# Which substitutions suit an antibody on the helices of an algal ethanolamine kinase?

The target is ethanolamine kinase from the green alga Haematococcus lacustris, and the sequence used may be one domain of it. Ethanolamine kinases phosphorylate ethanolamine, an early step in making the membrane lipid phosphatidylethanolamine.

Target sequence: MAEDAAVKEMGQPPGAESQDVPAVLSDAQLDKLCAEADLFALVSHTFWGIWALVQARYSPIDFDYLEYSAMRWREYHRRKPDTFTAAKQAFLPAA

Starting antibody, heavy-chain and light-chain variable domains: VH: QVQLQQWGAGLLKPSETLSLTCAVYGGSLSNSILSWIRQPPGKGLEWIGEIYLGRLTSYNPSLKSRVTISVDTSKNQFSLKLSSVTAADTAVYYCAREDEKYALLGLDNWGQGTLVTVSS VL: DVVMTQSPLSLPVTPGEPASISCRSSQSVVVLGYRNFLDWYLQKPGQSPQLLIYLASRRASGVPDRFSGSGSGTDFTLKISRVEAEDVGVYYCMQNLRLPVTFGQGTKVEIK

Backbone model:
């Protein structure tokens, strides 16, 4: 997944000498990070699904790439609705 | 070869928590989708939810606020908790397993079923 | 939710005759045009369901070849070429592409 974005966000610009340790994340900040991680996981299913289709056509390795692709695309379909709902709740508050 | 056995209390009062456990024999929980399904007496099957990799859960939206599925990998077991039961939760409850490692086999192993009756 | 609709819901048969059960999904359950996440289960009287067919057409281990599945997308059929007494029970189709996983209403097969 997109490596822990919470760590990247927590650095504040210090004064010359200060180094701030990132604060404990709020529930809202955690929800956004989890929603982002889940979105990247969803994209990962599509990436590996497509990759496996390419491998089925071109790879000399004896592996059932078509079955693997179908597994990744199944997981994409299974996770998509909840992943999008969580992203909407985290990033697009009620309109 | 793989066998599931399940157990738990079969008689509950309204508002109690249903708790069932399913043990997997002859196989590992790795690469398995572990499911709970229920069947009210004389009726069809309803999927309650599933857990994958011991942590990735998905629940039927109709039950989501009341259901928890968890795994104990040290005992090769997984469990169902359903809170705040009512008479509508009376059903035979089944655990079941899909072995994703062998790609797309469906729910090929089922527990023996546990009748849970919610009185009154 | 994907609604799975079976027809008929009751199927009295004479031993030795063929039987056919239809299952229709409200949404497509095919991936990549070739993998249908549609299973068939048989629940014999007093037993847990058992897998008969997965991926629409593949027989599970130990399932006799008189059982066959076909169809794609939204329309699926389970056929029994010659019904035997041991085939009585309730047959369910199930889709496992989209959550929540959903079952058909069941088709009760019984001997006339």
């Amino acid at each position: 997944m997109a490596e822990d974005a919470a760590v990247k966000e927590m650095g504040q610009p210090p004064g010359a000498e200060s180094q701030d340790v990132p604060a404990v994340l709020s529930d809202a900040q955690l929800d956004k990070l989890c929603a982002e991680a889940d979105l990247f996981a969803l994209v990962s299913h599509t990436f590996w699904g497509i990759w496996a289709l390419v491998q089925a056509r071109y790879s000399p390795i004896d592996f059932d790439y078509l079955e693997y692709s179908a597994m990744r695309w199944r997981e994409y379909h299974r996770r998509k609705p909840d992943t999008f709902t969580a992203a909407k709740q985290a990033f697009l508050p009620a309109a | 070869q793989v066998q599931l056995q399940q157990w738990g209390a079969g008689l509950l009062k309204p508002s109690e928590t249903l708790s069932l456990t399913c043990a997997v024999y002859g196989g590992s929980l790795s690469n398995s989708i572990l499911s709970w399904i229920r069947q009210p007496p004389g009726k069809g099957l309803e999927w309650i939810g599933e857990i994958y990799l011991g942590r990735l859960t998905s629940y039927n939206p109709s039950l989501k606020s009341r259901v928890t599925i968890s795994v104990d990998t040290s005992k090769n077991q997984f469990s169902l908790k359903l809170s705040s039961v009512t008479a509508a939760d009376t059903a035979v409850y089944y655990c079941a397993r899909e072995d994703e490692k062998y790609a797309l086999l469906g729910l090929d192993n089922w527990g023996q079923g546990t009748l849970v009756t919610v009185s009154s | 939710d994907v609604v799975m609709t079976q027809s008929p819901l009751s199927l009295p048969v004479t031993p030795g005759e063929p039987a056919s059960i239809s299952c229709r999904s409200s949404q497509s359950v095919v991936v990549l045009g070739y993998r249908n996440f549609l299973d068939w289960y048989l629940q014999k009287p007093g037993q847990s369901p058992q897998l008969l067919i997965y991926l629409a057409s593949r027989r599970a281990s130990g399932v006799p070849d008189r059982f066959s599945g076909s169809g794609s997308g939204t329309d699926f059929t389970l056929k029994i070429s010659r019904v035997e007494a041991e085939d009585v029970g309730v047959y369910y189709c199930m889709q496992n592409l989209r959550l929540p996983v959903t079952f058909g209403q069941g088709t009760k097969v019984e001997i006339k």

Every structure and every outcome described here is computed by a model; none comes from a laboratory measurement. Residues are numbered sequentially along each chain, not by an antibody numbering scheme.

The site is mostly helical, with F63 and D64 in a loop beside it. It mixes three kinds of surface: basic (R74, H77, R78, R79), acidic (D64, E67, E75, D82) and hydrophobic (L53, L66, A70, M71, W73).

In the starting model, heavy-chain E50 forms salt bridges with target R78 and R79, and heavy-chain E98 forms one with R74. Light-chain R35 and R58 pair with target E67. Light-chain L32 sits against L53, S69 and W73, while light-chain L97 and L99 cover R74, H77 and R78. Each variant below carries two substitutions and is compared with the current lead, which at first is this starting antibody.

## Heavy-chain I33L and light-chain L99F

What happens when heavy-chain I33, in CDR-H1, becomes leucine and light-chain L99, in CDR-L3, becomes phenylalanine?

Result: The modelled interaction gets weaker, and the current lead stays. Before the change, I33 only grazes target R74 and R78, while L99 lies against R78. The variant is not placed reliably on the target, so there are no new contacts to compare. Phenylalanine is bulkier than leucine and may fit poorly beside R78, but the pair does not show which substitution matters.

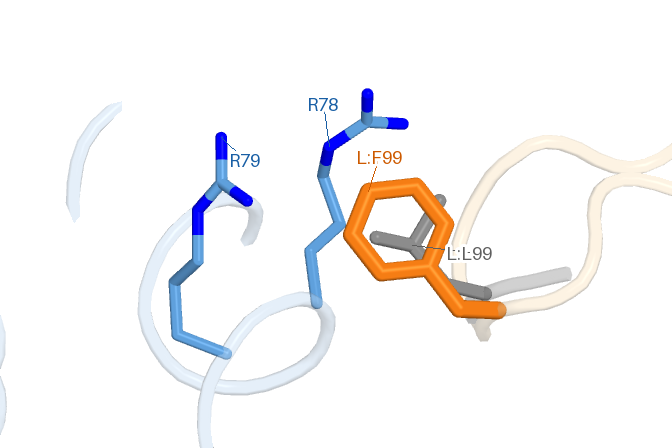
Light-chain L99F near target R78 and R79, with the old side chain gray, the new one orange and the target blue, the variant being laid onto the earlier design's pose. The close-ups each come from a single predicted structure, whose polar contacts are dashed; the description keeps to bonds found in a majority of the models.

## Heavy-chain I33M and heavy-chain L104G

Does it help to put methionine at heavy-chain position 33 and, in CDR-H3, to reduce L104 to glycine?

Result: The modelled interaction stays about as strong, so the lead is unchanged. M33 still makes only slight contact, now with target R78 alone. L104 lightly touches E67, A70, M71 and R74, whereas G104 keeps only a trace of contact with R74. Heavy-chain E100 also leaves M71, while light-chain V31 and L32 move onto A70 and light-chain R35 onto E67. Glycine has no side chain to offer, so these light-chain contacts may be making up the difference.

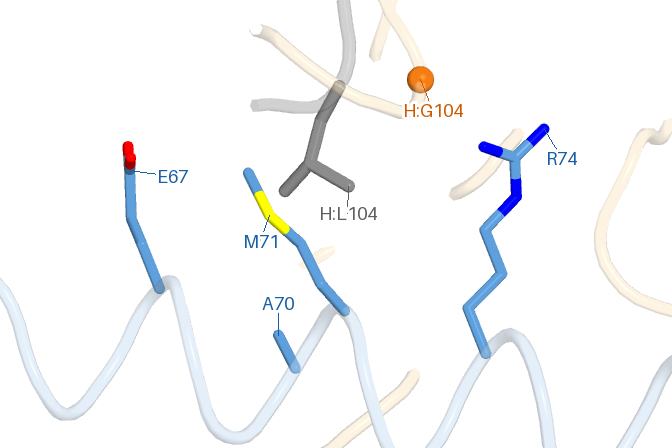
Heavy-chain L104G beside target E67, A70, M71 and R74.

## Light-chain Y34W and light-chain F37Q

Can two aromatic residues of CDR-L1 be exchanged, Y34 for tryptophan and F37 for glutamine?

Result: There is no clear change in the modelled interaction, and the same lead is kept. The Y34 side chain hydrogen-bonds to the backbone of target L66, and W34 has no lasting contact in its place. F37 lies on R74; Q37 stays there and adds a hydrogen bond. Nearby, light-chain V31 reaches R74 and L32 reaches A70, but the backbone hydrogen bond from light-chain N96 to R74 disappears. The polar glutamine may offset what is lost at position 34.

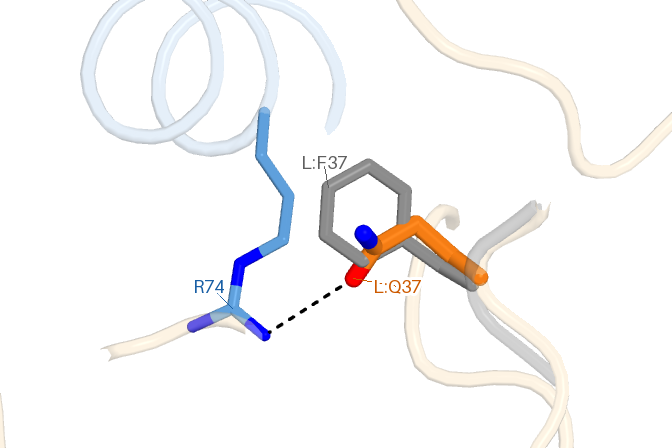
Light-chain F37Q at target R74, with the old binder laid onto the new pose.

## Light-chain L32P and light-chain V101L

What if light-chain L32, in CDR-L1, becomes proline while V101, in CDR-L3, becomes leucine?

Result: The modelled interaction gets stronger, and this variant becomes the current lead. P32 keeps its place against target W73 but gives up L53 and S69. Position 101 grazes R78 both before and after. Light-chain V31 now also meets A70, while the N96 backbone hydrogen bond to R74 is lost. The contacts do not really explain the gain, and the two substitutions cannot be separated.

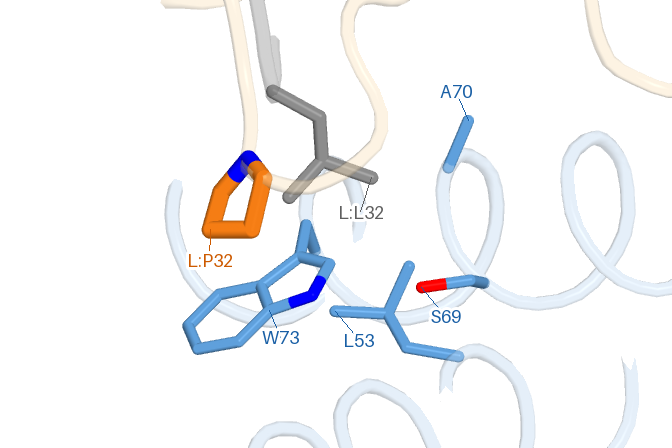
Light-chain L32P near target L53, S69, A70 and W73.

## Light-chain P32A and light-chain L101D

With P32 and L101 now in the lead, what follows if they become alanine and aspartate?

Result: The modelled interaction gets much weaker, so the lead keeps P32 and L101. In the lead, P32 rests on target W73 and L101 brushes R78. The variant has no dependable placement on the target. Alanine is smaller and aspartate is charged, so a loss of hydrophobic surface is a plausible reason. An acidic residue near basic R78 might have looked attractive, yet it does not rescue the pair.

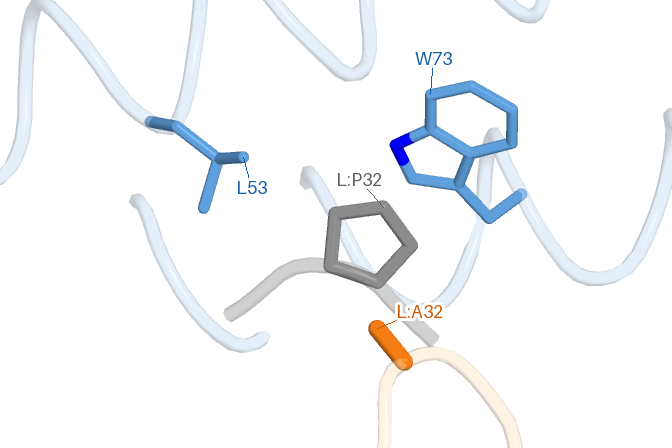
Light-chain P32A near target L53 and W73.

## Heavy-chain I33K and light-chain R98Y

How does the lead respond to lysine at heavy-chain position 33 and tyrosine at light-chain position 98, in CDR-L3?

Result: The modelled interaction gets stronger again, and both substitutions are carried forward. I33 hardly meets target R74, while K33 forms a salt bridge with E75, although it also sits near the like charge of R78. R98 hydrogen-bonds to H77; Y98 lies against that same histidine instead. Heavy-chain Y102 gains contact with F63. The new charge pairing with E75 probably contributes, but the share due to Y98 is unknown.

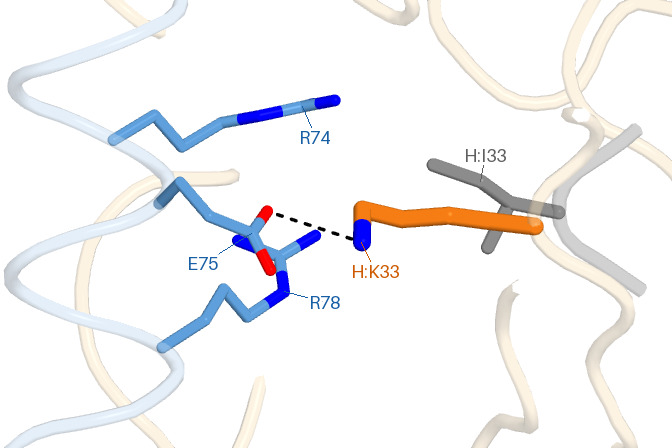
Heavy-chain I33K among target R74, E75 and R78.

## Heavy-chain E98T and light-chain G33R

Can heavy-chain E98, in CDR-H3, become threonine while light-chain G33, in CDR-L1, becomes arginine?

Result: The modelled interaction becomes far weaker, and the lead is retained. E98 forms a salt bridge with target R74, and G33 lightly touches L53 and L66. Neither replacement can be located reliably against the target. Threonine is uncharged and cannot keep the salt bridge, which may be costly; a large, charged arginine near L53 and L66 could also do harm.

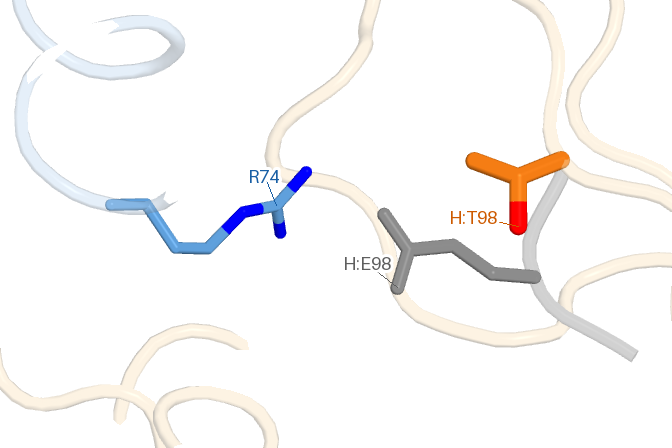
Heavy-chain E98T at target R74.

## Heavy-chain L56F and heavy-chain T57S

Would CDR-H2 do better with phenylalanine at position 56 and serine at position 57?

Result: No, the modelled interaction gets weaker, and L56 and T57 remain in the lead. L56 makes a light contact with target R79, and T57 with R79 and D82. F56 and S57 have no lasting contact at all, and heavy-chain Y102 also loses F63. A larger aromatic ring evidently does not secure a hold on R79 here, perhaps because it fits less well.

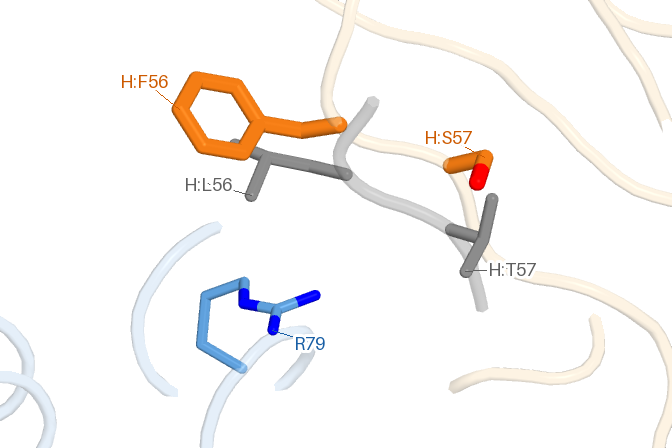
Heavy-chain L56F and T57S near target R79.

## Light-chain P32I and light-chain R35H

What does CDR-L1 do with isoleucine at position 32 and histidine at position 35?

Result: The modelled interaction weakens, and the lead is not replaced. I32 holds target W73 and adds L53. R35 lies along L66 and A70, while H35 stays on A70 and contacts S69, including a hydrogen bond. Heavy-chain A103 and L105 also pick up contacts, with E67 and with A70 and M71. On the other side, heavy-chain E50 no longer lies on R78, S58 loses its hydrogen bond to R79, and K64 loses its salt bridge with D82. The local gains probably do not repay those polar losses.

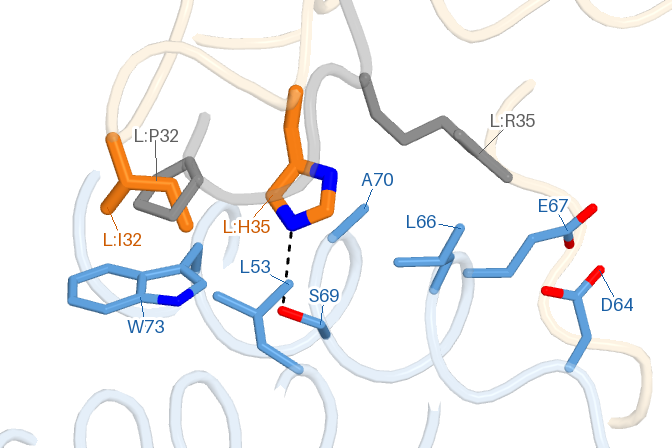
Light-chain P32I and R35H among target L53, D64, L66, E67, S69, A70 and W73.

## Heavy-chain Y102D and light-chain R58K

Is aspartate tolerated at heavy-chain position 102, in CDR-H3, together with lysine at light-chain position 58, in CDR-L2?

Result: The modelled interaction gets weaker, leaving the lead as it was. Y102 lies on target F63, but D102 ends up near E67, which carries the same negative charge. R58 has a salt bridge with E67, and K58 has no stable partner despite keeping the positive charge. Heavy-chain E50 and light-chain L101 also come away from R78. Repulsion between D102 and E67 is a likely contributor, though not an isolated one.

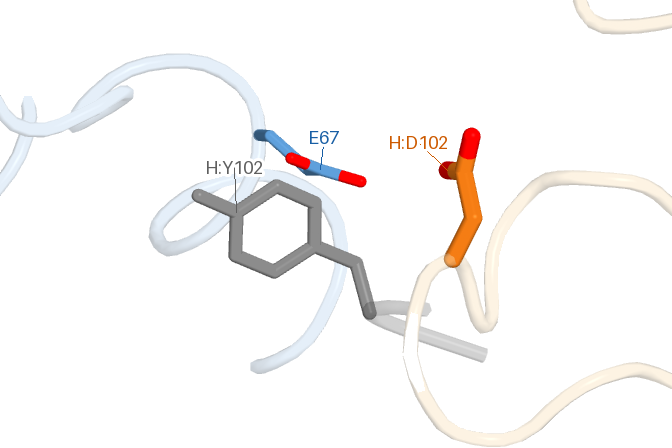
Heavy-chain Y102D near target E67, with the old binder laid onto the new pose.

## Heavy-chain L56Y and light-chain Y98V

What if tyrosine appears at heavy-chain position 56 while light-chain Y98 gives way to valine?

Result: The modelled interaction gets much weaker, and the lead stands. L56 touches target R79 only lightly, while Y98 lies on H77. The variant's position on the target is too uncertain to read its contacts. Valine is smaller and not aromatic, so it may cover H77 less well, but Y56 could be equally responsible.

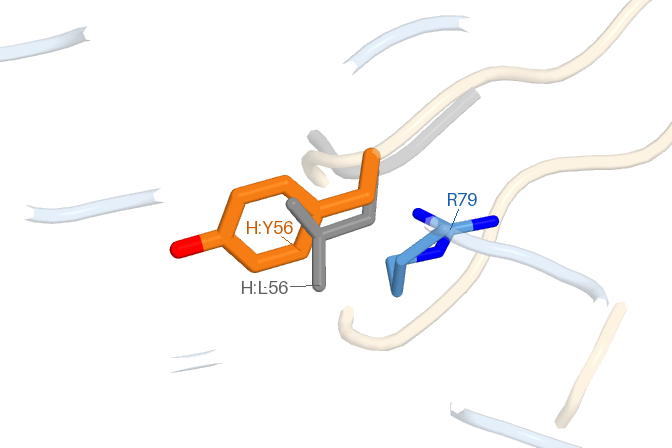
Heavy-chain L56Y near target R79, with the variant laid onto the earlier design's pose.

## Heavy-chain L56I and heavy-chain S58N

Are gentler substitutions in CDR-H2 accepted, L56 to isoleucine and S58 to asparagine?

Result: They are not; the modelled interaction falls off sharply, and the lead is kept. L56 makes its slight contact with target R79, and S58 hydrogen-bonds to the same residue. No trustworthy placement remains from which to judge I56 or N58. Asparagine is polar like serine but larger, so size may matter here, though the contacts cannot confirm it.

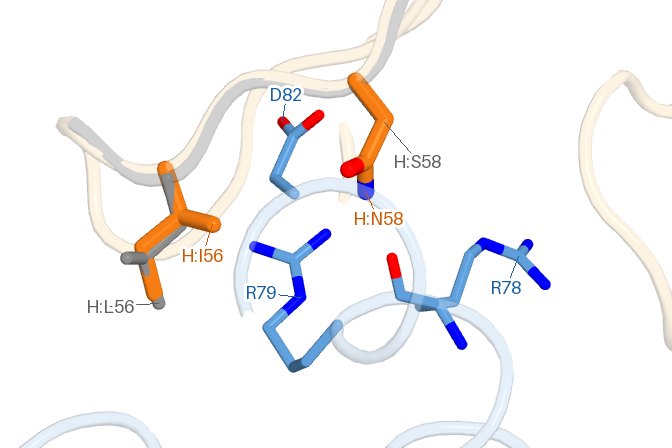
Heavy-chain L56I and S58N near target R78, R79 and D82, with the variant laid onto the earlier design's pose.

## Light-chain L97Y and light-chain Y98Q

How does CDR-L3 fare when L97 becomes tyrosine and Y98 becomes glutamine?

Result: The modelled interaction gets far weaker, so L97 and Y98 stay in the lead. L97 covers target R74 and H77, and Y98 also lies on H77. The new pair yields no reliable arrangement at the site. Glutamine lacks an aromatic ring to set against H77, which may be part of the problem, but L97Y could also be at fault.

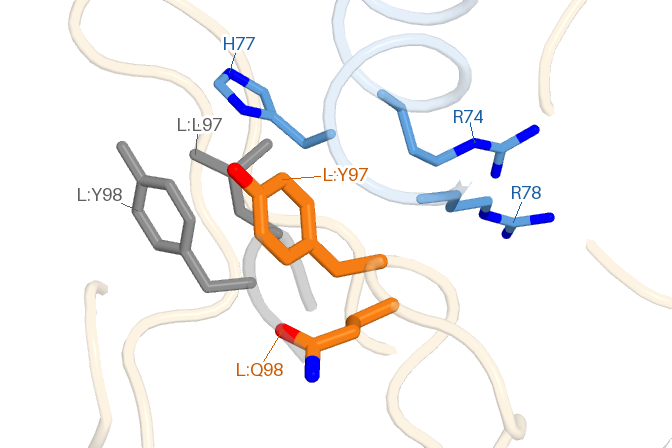
Light-chain L97Y and Y98Q near target R74, H77 and R78.

## Light-chain Y98I and light-chain L101W

Could isoleucine replace Y98 while tryptophan replaces L101?

Result: The modelled interaction again drops by a large margin, and the lead does not change. Y98 rests on target H77 and L101 on R78. With I98 and W101, the antibody has no well-defined seat on the target. Tryptophan is much larger than leucine and may crowd R78, while isoleucine loses the aromatic ring; the pair leaves these explanations tangled.

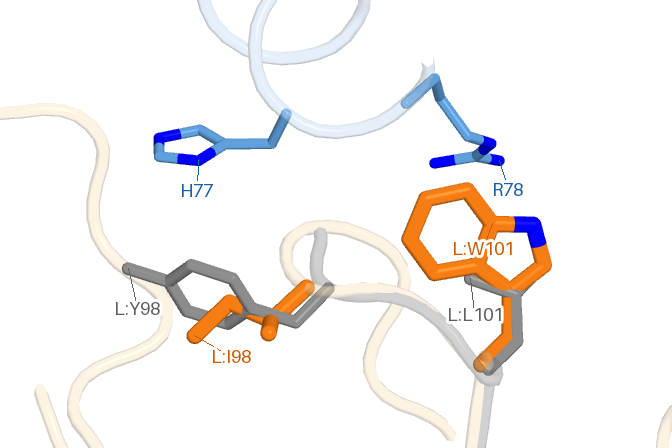
Light-chain Y98I and L101W near target H77 and R78, with the variant laid onto the earlier design's pose.

## Heavy-chain A103M and heavy-chain L105T

What do methionine at position 103 and threonine at position 105 bring to CDR-H3?

Result: The modelled interaction gets stronger, and this variant takes over as the current lead. A103 has only a backbone hydrogen bond to target R74, whereas M103 lies across F63, D64 and E67. Position 105 has no lasting contact before or after. Light-chain R35 gains a salt bridge with D64, while heavy-chain Y102 gives up F63. Methionine's longer hydrophobic side chain plausibly explains part of the gain; any effect of T105 is not visible in the contacts.

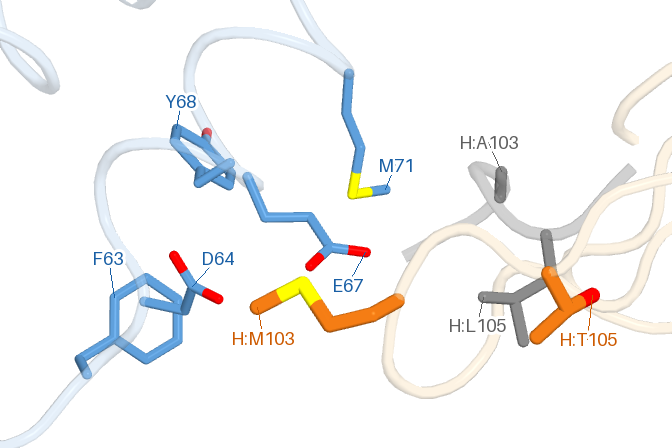
Heavy-chain A103M and L105T near target F63, D64, E67, Y68 and M71, with the old binder laid onto the new pose.

## The best design and what this target wants

Which design leads overall? It is the last variant, which combines heavy-chain I33K, A103M and L105T with light-chain L32P, R98Y and V101L. Its modelled interaction is far stronger than that of the starting antibody, though the predicted interface is only moderately certain.

Best design, heavy-chain and light-chain variable domains: VH: QVQLQQWGAGLLKPSETLSLTCAVYGGSLSNSKLSWIRQPPGKGLEWIGEIYLGRLTSYNPSLKSRVTISVDTSKNQFSLKLSSVTAADTAVYYCAREDEKYMLTGLDNWGQGTLVTVSS VL: DVVMTQSPLSLPVTPGEPASISCRSSQSVVVPGYRNFLDWYLQKPGQSPQLLIYLASRRASGVPDRFSGSGSGTDFTLKISRVEAEDVGVYYCMQNLYLPLTFGQGTKVEIK

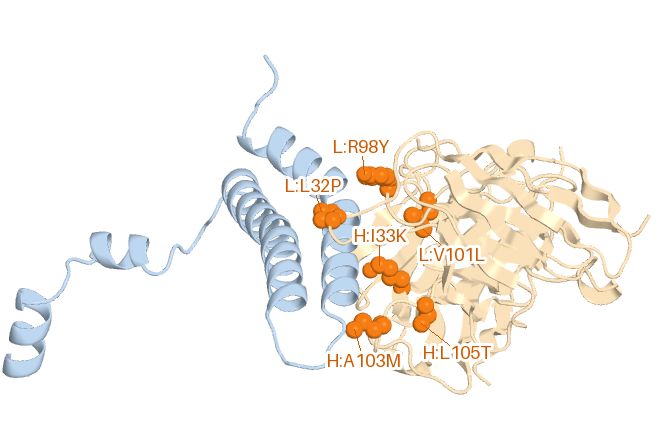
The whole final complex, with the target pale blue, the binder pale orange and the side chains that differ from the start shown as orange spheres.

What do the predictions favor? First, charges that answer the target's own. Acidic heavy-chain E50, E98 and E100 face basic R74 and R78, while basic heavy-chain K33 and K64 pair with E75 and D82. Light-chain R35 and R58 meet D64 and E67. Histidine at 35 and lysine at 58 each appear in weaker variants, so arginine is the safer choice at both, although neither change was tested alone.

Second, fitted hydrophobic and aromatic cover. Light-chain P32 sits on W73, L97 on R74 and H77, Y98 on H77, and L99 and L101 on R78. At position 98, valine, glutamine and isoleucine all come with large losses, always beside a second substitution. Heavy-chain M103 covers F63, D64 and E67.

Third, restraint in CDR-H2. Phenylalanine, tyrosine and isoleucine at heavy-chain position 56 all accompany weaker predictions, so leucine is favored there, next to S58 and its hydrogen bond to R79.

What is best avoided? An acidic residue at heavy-chain position 102, near E67, is a poor prospect, as is losing the acid at heavy-chain position 98. Aspartate or tryptophan at light-chain position 101 also looks unpromising. Light-chain positions 34 and 37 seem more forgiving, since changing them together leaves the prediction about level. Because every variant pairs two substitutions, these remain leanings of the model until each change is tested alone.